The starting design was an 81-residue minibinder that rested three of its helices against a CdiI immunity protein domain-containing protein from the Telluria group. All structures and binding effects here were computed, and none was tested experimentally.

Target: MTSLLKVFDTVMLSDQEWEELVEIDIEREDELFRAFRKYATPEYESMDPTSQTMIRDAVLAACSEVDLYSREIMQRLSLPFSPITNPQLFFTTLREAIAE

Starting design: SLSPRERRQRVLREIRRRLLARLAKNPPSPEAAIIIEEIVKKYKKKGYSDREIDKIIEKALGVSVLSDAEYDYVFLALIDN

Here is the predicted structure of the unmutated complex.
């Protein structure tokens, strides 16, 4: 799952992308879903089927262990919208964005 | 107060410090470091995006998933170039 979410890492973003993502309210499902559809879904769709299956399984696992996975993500990645204040919303919205 | 660009640069400097601390404890192999540096410098000069460069590095190292040390080194190299 970190391999997908690194699209949001400050290192990987242009100045313009970073400025956009810094202002997103990840407590709002519609704003979060739009961000995932713009940045995460295209990366996921570019992956081969085996990698896609691994990502889907990891996101499902994260939905069962939201606090553990959100802490690991925040430790590994420098997200512009960090901290992940509602991990349940974060992972369920990510699951929906990649399910279409 | 800082512009959005200056705020991002300040965040990048902090990330760089954290990457250096982690790499001091867990460096990549010297061979991987050379490959990463060469690819980053070459393709940054050619105007490739950081995402494109990351994919090229994964292919050159012959792995589907970079190790933690390799990830950290790629990010450091992207910041510094």
């Amino acid at each position: 799952m970190t391999s997908l979410l690194k699209v949001f890492d400050t290192v990987m973003l242009s100045d313009q992308e970073w400025e956009e993502l810094v202002e997103i309210d990840i407590e709002r499902e519609d704003e979060l879903f739009r961000a995932f559809r713009k940045y995460a879904t295209p990366e996921y769709e570019s992956m081969d089927p085996t990698s896609q299956t691994m990502i889907r399984d990891a996101v499902l696992a994260a939905c069962s262990e939201v606090d553990l996975y959100s802490r690991e993500i925040m430790q590994r990645l420098s997200l512009p919208f960090s901290p992940i204040t509602n991990p349940q919303l974060f992972f369920t919205t990510l699951r929906e964005a990649i399910a279409e | 107060s800082l512009s959005p660009r200056e705020r991002r640069q300040r965040v990048l400097r902090e990330i760089r410090r954290r990457l250096l601390a982690r790499l001091a404890k867990n460096p990549p192999s010297p061979e991987a470091a050379i490959i990463i540096e060469e690819i980053v410098k070459k393709y940054k000069k050619k105007g490739y995006s950081d995402r494109e460069i990351d994919k090229i590095i994964e292919k050159a190292l012959g792995v589907s998933v970079l190790s933690d040390a390799e990830y950290d080194y790629v990010f450091l190299a992207l910041i510094d170039n």

Binder helix 1 lay across the target's T10, D15 and W18. Helix 3 formed salt bridges with target K6, E17 and E43, while helix 4 covered the target's hydrophobic V11 and M12. This was the first working design, the best so far, on which new mutations were made.

## Design 1: positions 8 and 18

The first mutations were R to Y at position 8 and R to E at position 18. R8 had paired with target D15, leaned on W18 and hydrogen-bonded to the T10 and L13 backbone, while R18 only grazed target S78. Against the working design, this pair likely lost heavily on binding. No reliable pose emerged, and neither mutation could be singled out.

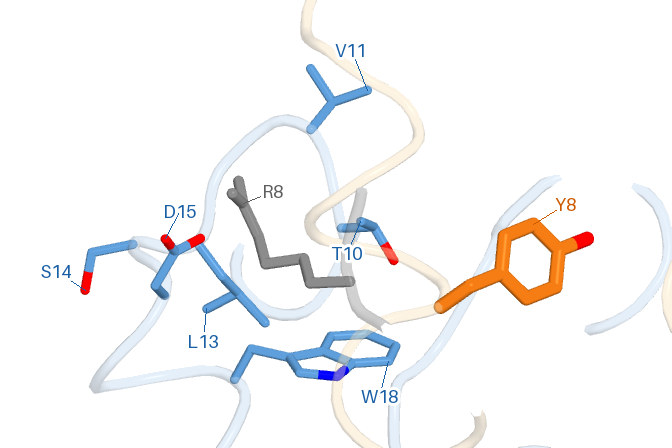
R to Y at position 8, with the old side chain gray, the new one orange and target residues, including D15 and W18, blue. Each close-up shows one of several predicted models, with close polar atoms joined by dashes; the text follows the consensus of the predictions, so the two can differ.

## Design 2: positions 18 and 78

R to F at position 18, beside target S78, came with L to A at position 78, which had covered target V11 and M12. The binder was predicted to bind far less tightly and could not be placed with confidence. Alanine may have covered too little, but position 18 had changed too.

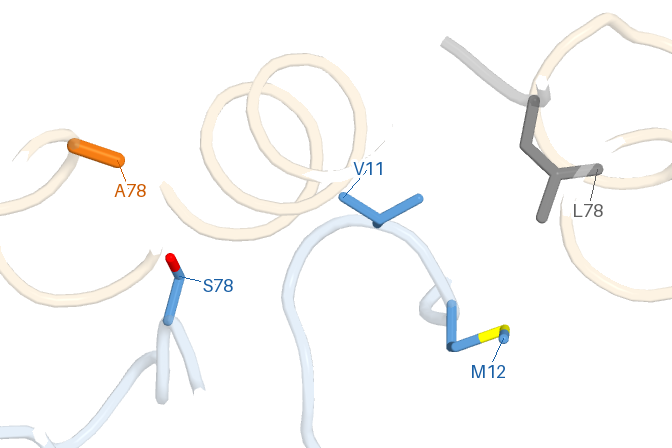
L to A at position 78, overlaid on the earlier pose beside target V11 and M12.

## Design 3: position 18

R to Y at position 18 changed only the arginine that brushed target S78. It seemed strongly unfavorable to predicted binding, leaving no dependable pose. So faint a contact did not explain the loss, but replacing R18 might also have accounted for the previous two results.

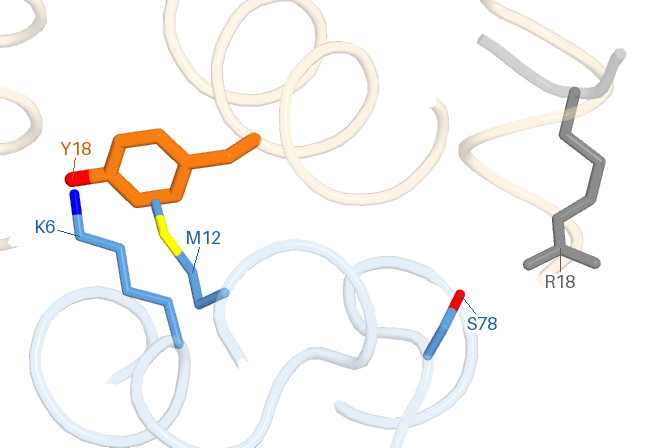
R to Y at position 18, overlaid on the earlier pose with target K6, M12 and S78.

## Design 4: position 50

D to N at position 50 altered a residue that scarcely reached target V11 and M12. The modeled interaction benefited greatly, and this became the working design. N50 hydrogen-bonded to the target's V11 backbone and settled against M12, while binder R51 shifted its backbone bond from target V7 to M12. Unlike aspartate, asparagine can donate a hydrogen bond and carries no charge, which probably suited this hydrophobic patch.

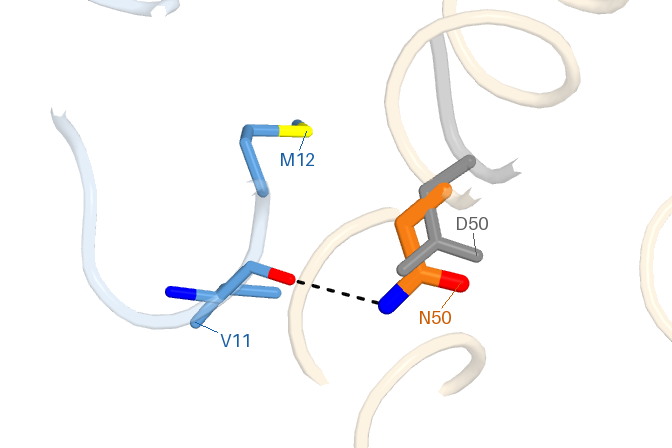
D to N at position 50, with target V11 and M12.

## Design 5: position 54

D to I at position 54 replaced an aspartate that paired with target K6 and touched M12. It likely lost to the working design by a wide margin. Isoleucine still met M12, but K6 lost its salt bridges to both this position and binder E58, suggesting that charge mattered more here than hydrophobic bulk.

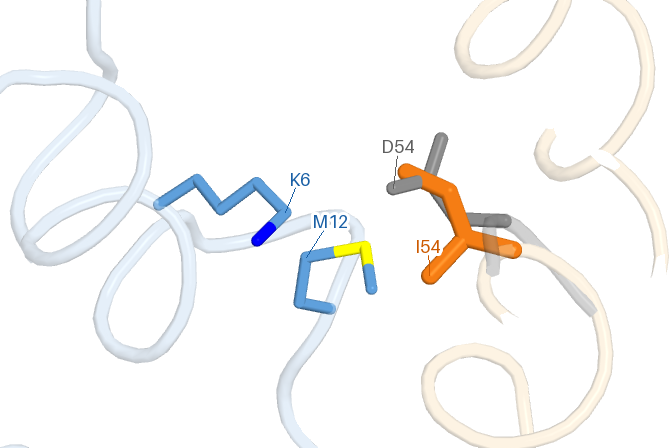
D to I at position 54, with target K6 and M12.

## Design 6: positions 8 and 11

R to K at position 8 changed the partner of target L13, D15 and W18, and V to A at position 11 trimmed a residue resting on target T10. Binding was predicted to stay about as tight, and neither was kept. Lysine preserved arginine's contacts and reached T10, perhaps offsetting alanine's retreat from it.

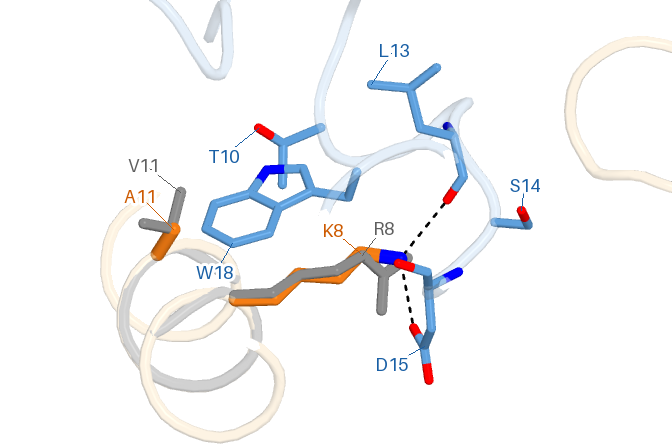
R to K at position 8 and V to A at position 11, with target T10, D15 and W18.

## Design 7: positions 5 and 78

Next came R to E at position 5, which had skimmed target D15 and E19, and L to H at position 78, over target V11 and M12. Together they appeared highly unfavorable to computed binding, and the pose was uncertain. An acid near acids, or a polar ring on a hydrophobic patch, could have been responsible.

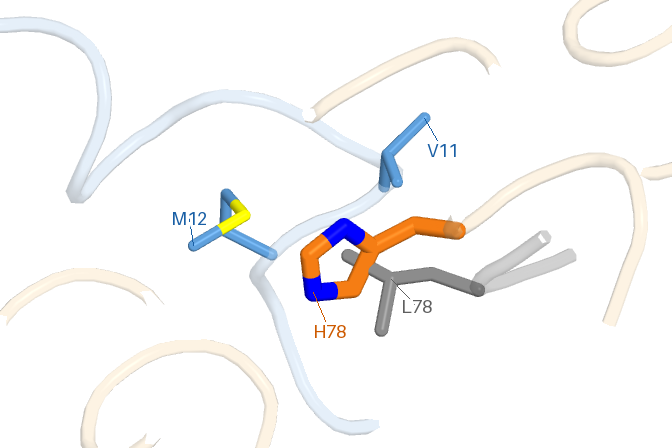
L to H at position 78, with target V11 and M12.

## Design 8: positions 51 and 71

R to G at position 51 accompanied Y to R at position 71. R51 had engaged target V7, M12 and E17, and Y71 had leaned on target K6. The predicted interaction was essentially unaffected, so the working design stayed. Glycine gave up most contacts and R71 sat near the like-charged K6, but new bonds from binder R8 to target T10 and binder D68 to target R76 may have compensated.

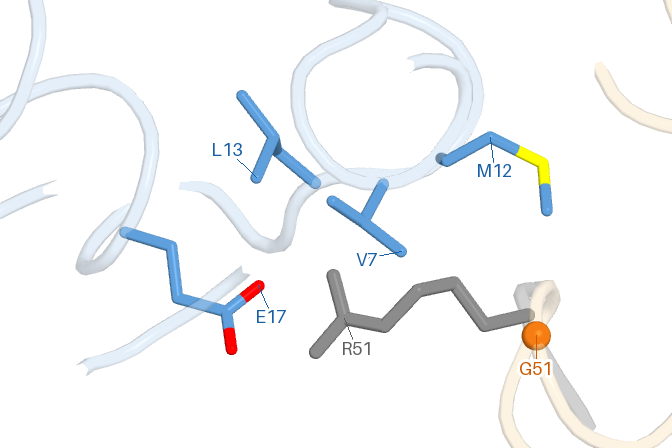
R to G at position 51, with target V7, M12 and E17.

## Design 9: position 7

R to F at position 7 replaced an arginine that lay against target W18 and paired with E23. Compared with the working design, it likely lost on binding. Phenylalanine still touched W18, so the missing salt bridge was a plausible cause.

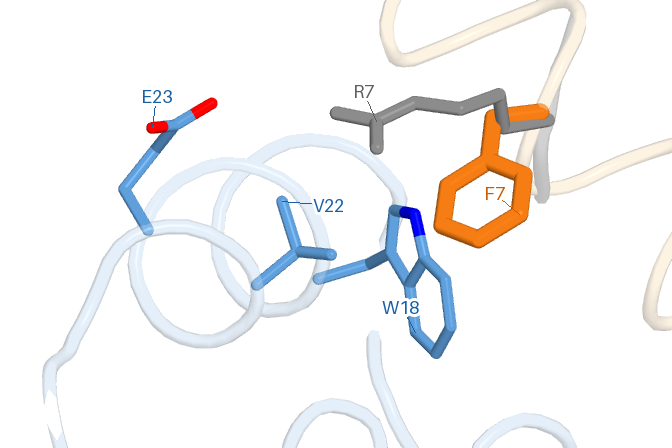
R to F at position 7, with target W18, V22 and E23.

## Design 10: positions 51 and 54

R to Q at position 51 and D to E at position 54 changed the salt-bridge partners of target E17 and K6, respectively. This binder was expected to bind less tightly. E54 held on to K6, but Q51 lost E17, and helix 4 shed some packing. Since design 8 had tolerated losing the E17 bridge, the longer acid may have contributed, though it was never tried alone.

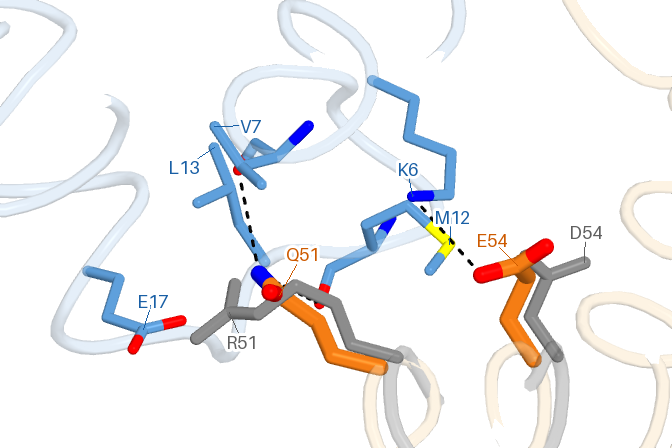
R to Q at position 51 and D to E at position 54, with target K6, M12 and E17.

## Design 11: positions 55 and 78

K to D at position 55 reversed the charge facing target E43, and L to P at position 78 replaced the leucine on target V11 and M12. The combination seemed very unfavorable to modeled binding and gave no trustworthy pose. Charge repulsion and proline's tendency to disrupt helices were both possible causes.

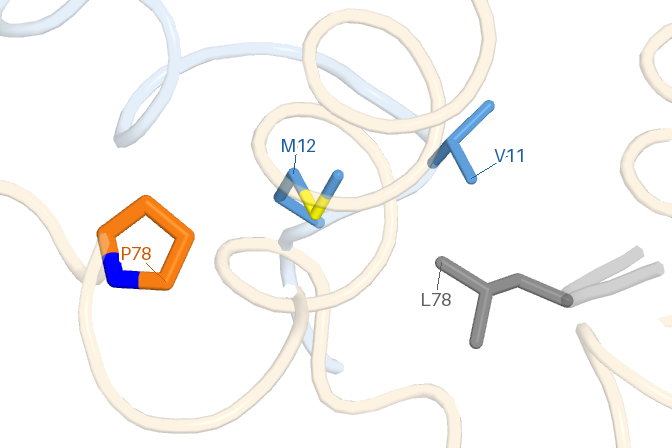
L to P at position 78, overlaid on the earlier pose beside target V11 and M12.

## Design 12: position 15

I to L at position 15 reshaped a side chain nestled against target T10, V11 and S78. The predicted interaction suffered. Leucine only grazed target D9 and V11, suggesting that isoleucine's branch near the backbone fitted this surface better.

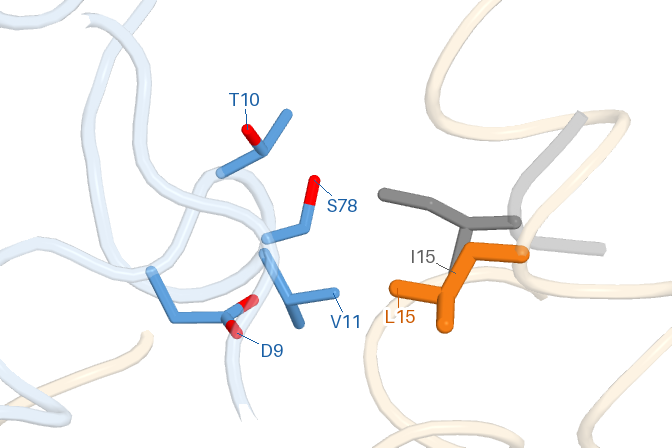
I to L at position 15, with target D9, T10, V11 and S78.

## Design 13: positions 7 and 8

R to M at position 7 and R to E at position 8 removed the arginines paired with target E23 and D15. The variant likely lost to the working design on binding. Both new residues touched target W18, but the salt bridges were gone, and E8 probably repelled the nearby D15.

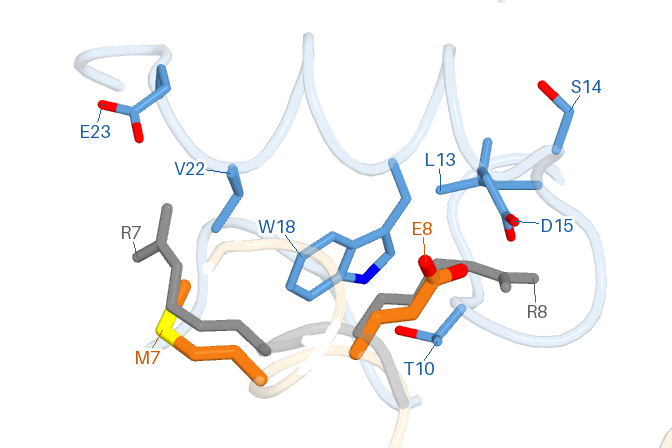
R to M at position 7 and R to E at position 8, with target D15, W18 and E23.

## Design 14: position 4

P to N at position 4 changed a residue resting on target E19. The binder was predicted to hold about as tightly, and the mutation was left behind. Asparagine made the same contact, suggesting a tolerant position.

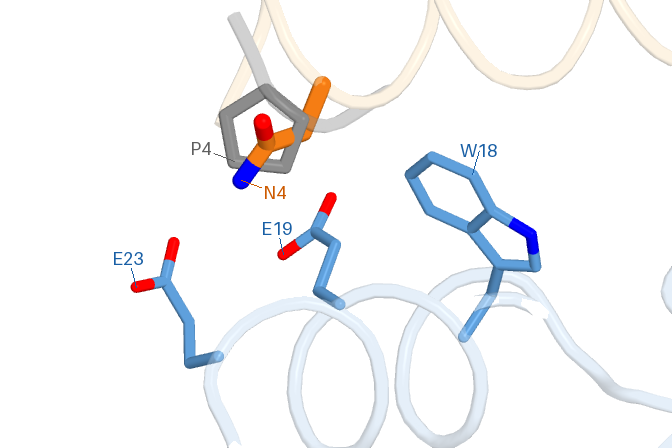
P to N at position 4, with target W18, E19 and E23.

## Design 15: positions 8 and 58

R to E at position 8 and E to R at position 58 reversed the charges paired with target D15 and K6. This looked strongly unfavorable to predicted binding. Although R58 found target E43, each new residue sat near a like charge, and binder R7 lost target W18 and E23. Repulsion at both sites probably outweighed the new contacts.

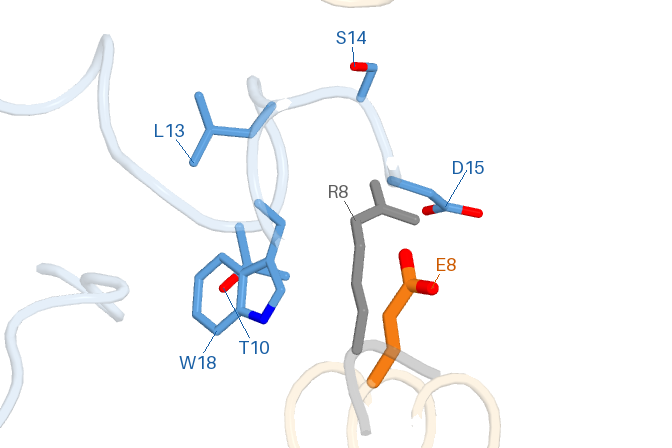
R to E at position 8, with target L13, D15 and W18.

## Design 16: positions 8 and 75

R to H at position 8 came with F to R at position 75. R8 had engaged target L13, D15 and W18, while F75 lay against target K6, D9, V11 and M12. The computed interaction benefited greatly, making this the working design.

H8 hydrogen-bonded to the target's D15 and T10 backbone and stayed against W18. R75 still touched target V11, while adding a salt bridge to D9 and hydrogen bonds to S78 and the R76 backbone. That polar network may have driven the gain, but neither mutation was tried alone.

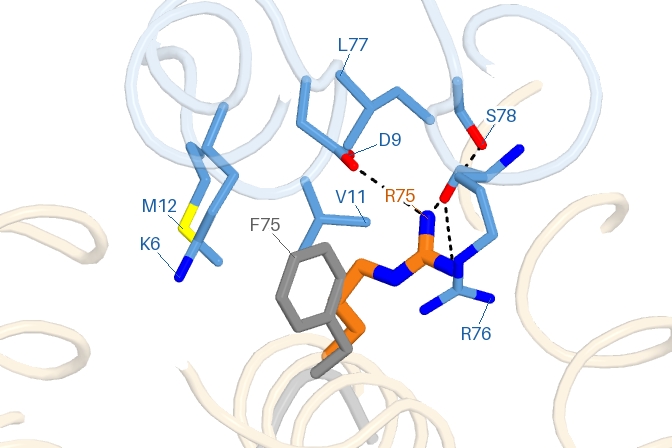
F to R at position 75, with target D9, V11, R76 and S78.

## What this target wants

Design 16 was the best overall, predicted to bind far better than the start. It carried D to N at position 50, R to H at position 8 and F to R at position 75.

Final design: SLSPRERHQRVLREIRRRLLARLAKNPPSPEAAIIIEEIVKKYKKKGYSNREIDKIIEKALGVSVLSDAEYDYVRLALIDN

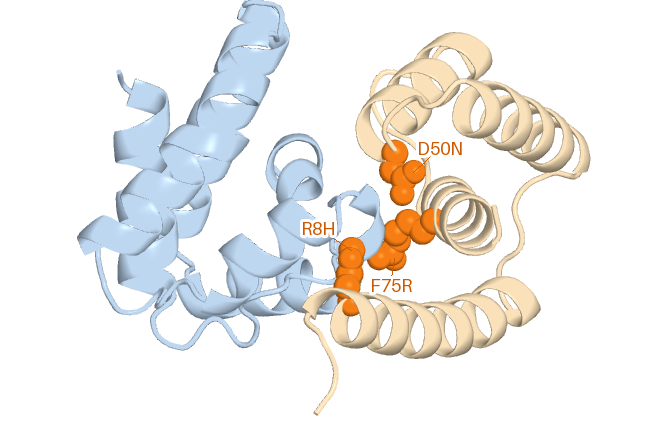
The final complex, with the target pale blue, the binder pale orange and the changed side chains as orange spheres.

The predictions favored covering the target's T10, V11 and M12 with hydrophobic side chains, including binder I15 and probably L78, while bonding to its backbone through a neutral N50. They also favored H8 and R75 together, offering hydrogen-bond donors to target D15 and D9. Acids at binder positions 54 and 58 suited target K6, and arginine at position 7 suited the surface around target W18.

They argued against a hydrophobic residue at position 54, leucine at position 15 and, less directly, an acid at position 8. They also favored keeping binder R18, despite how little of the target it touched.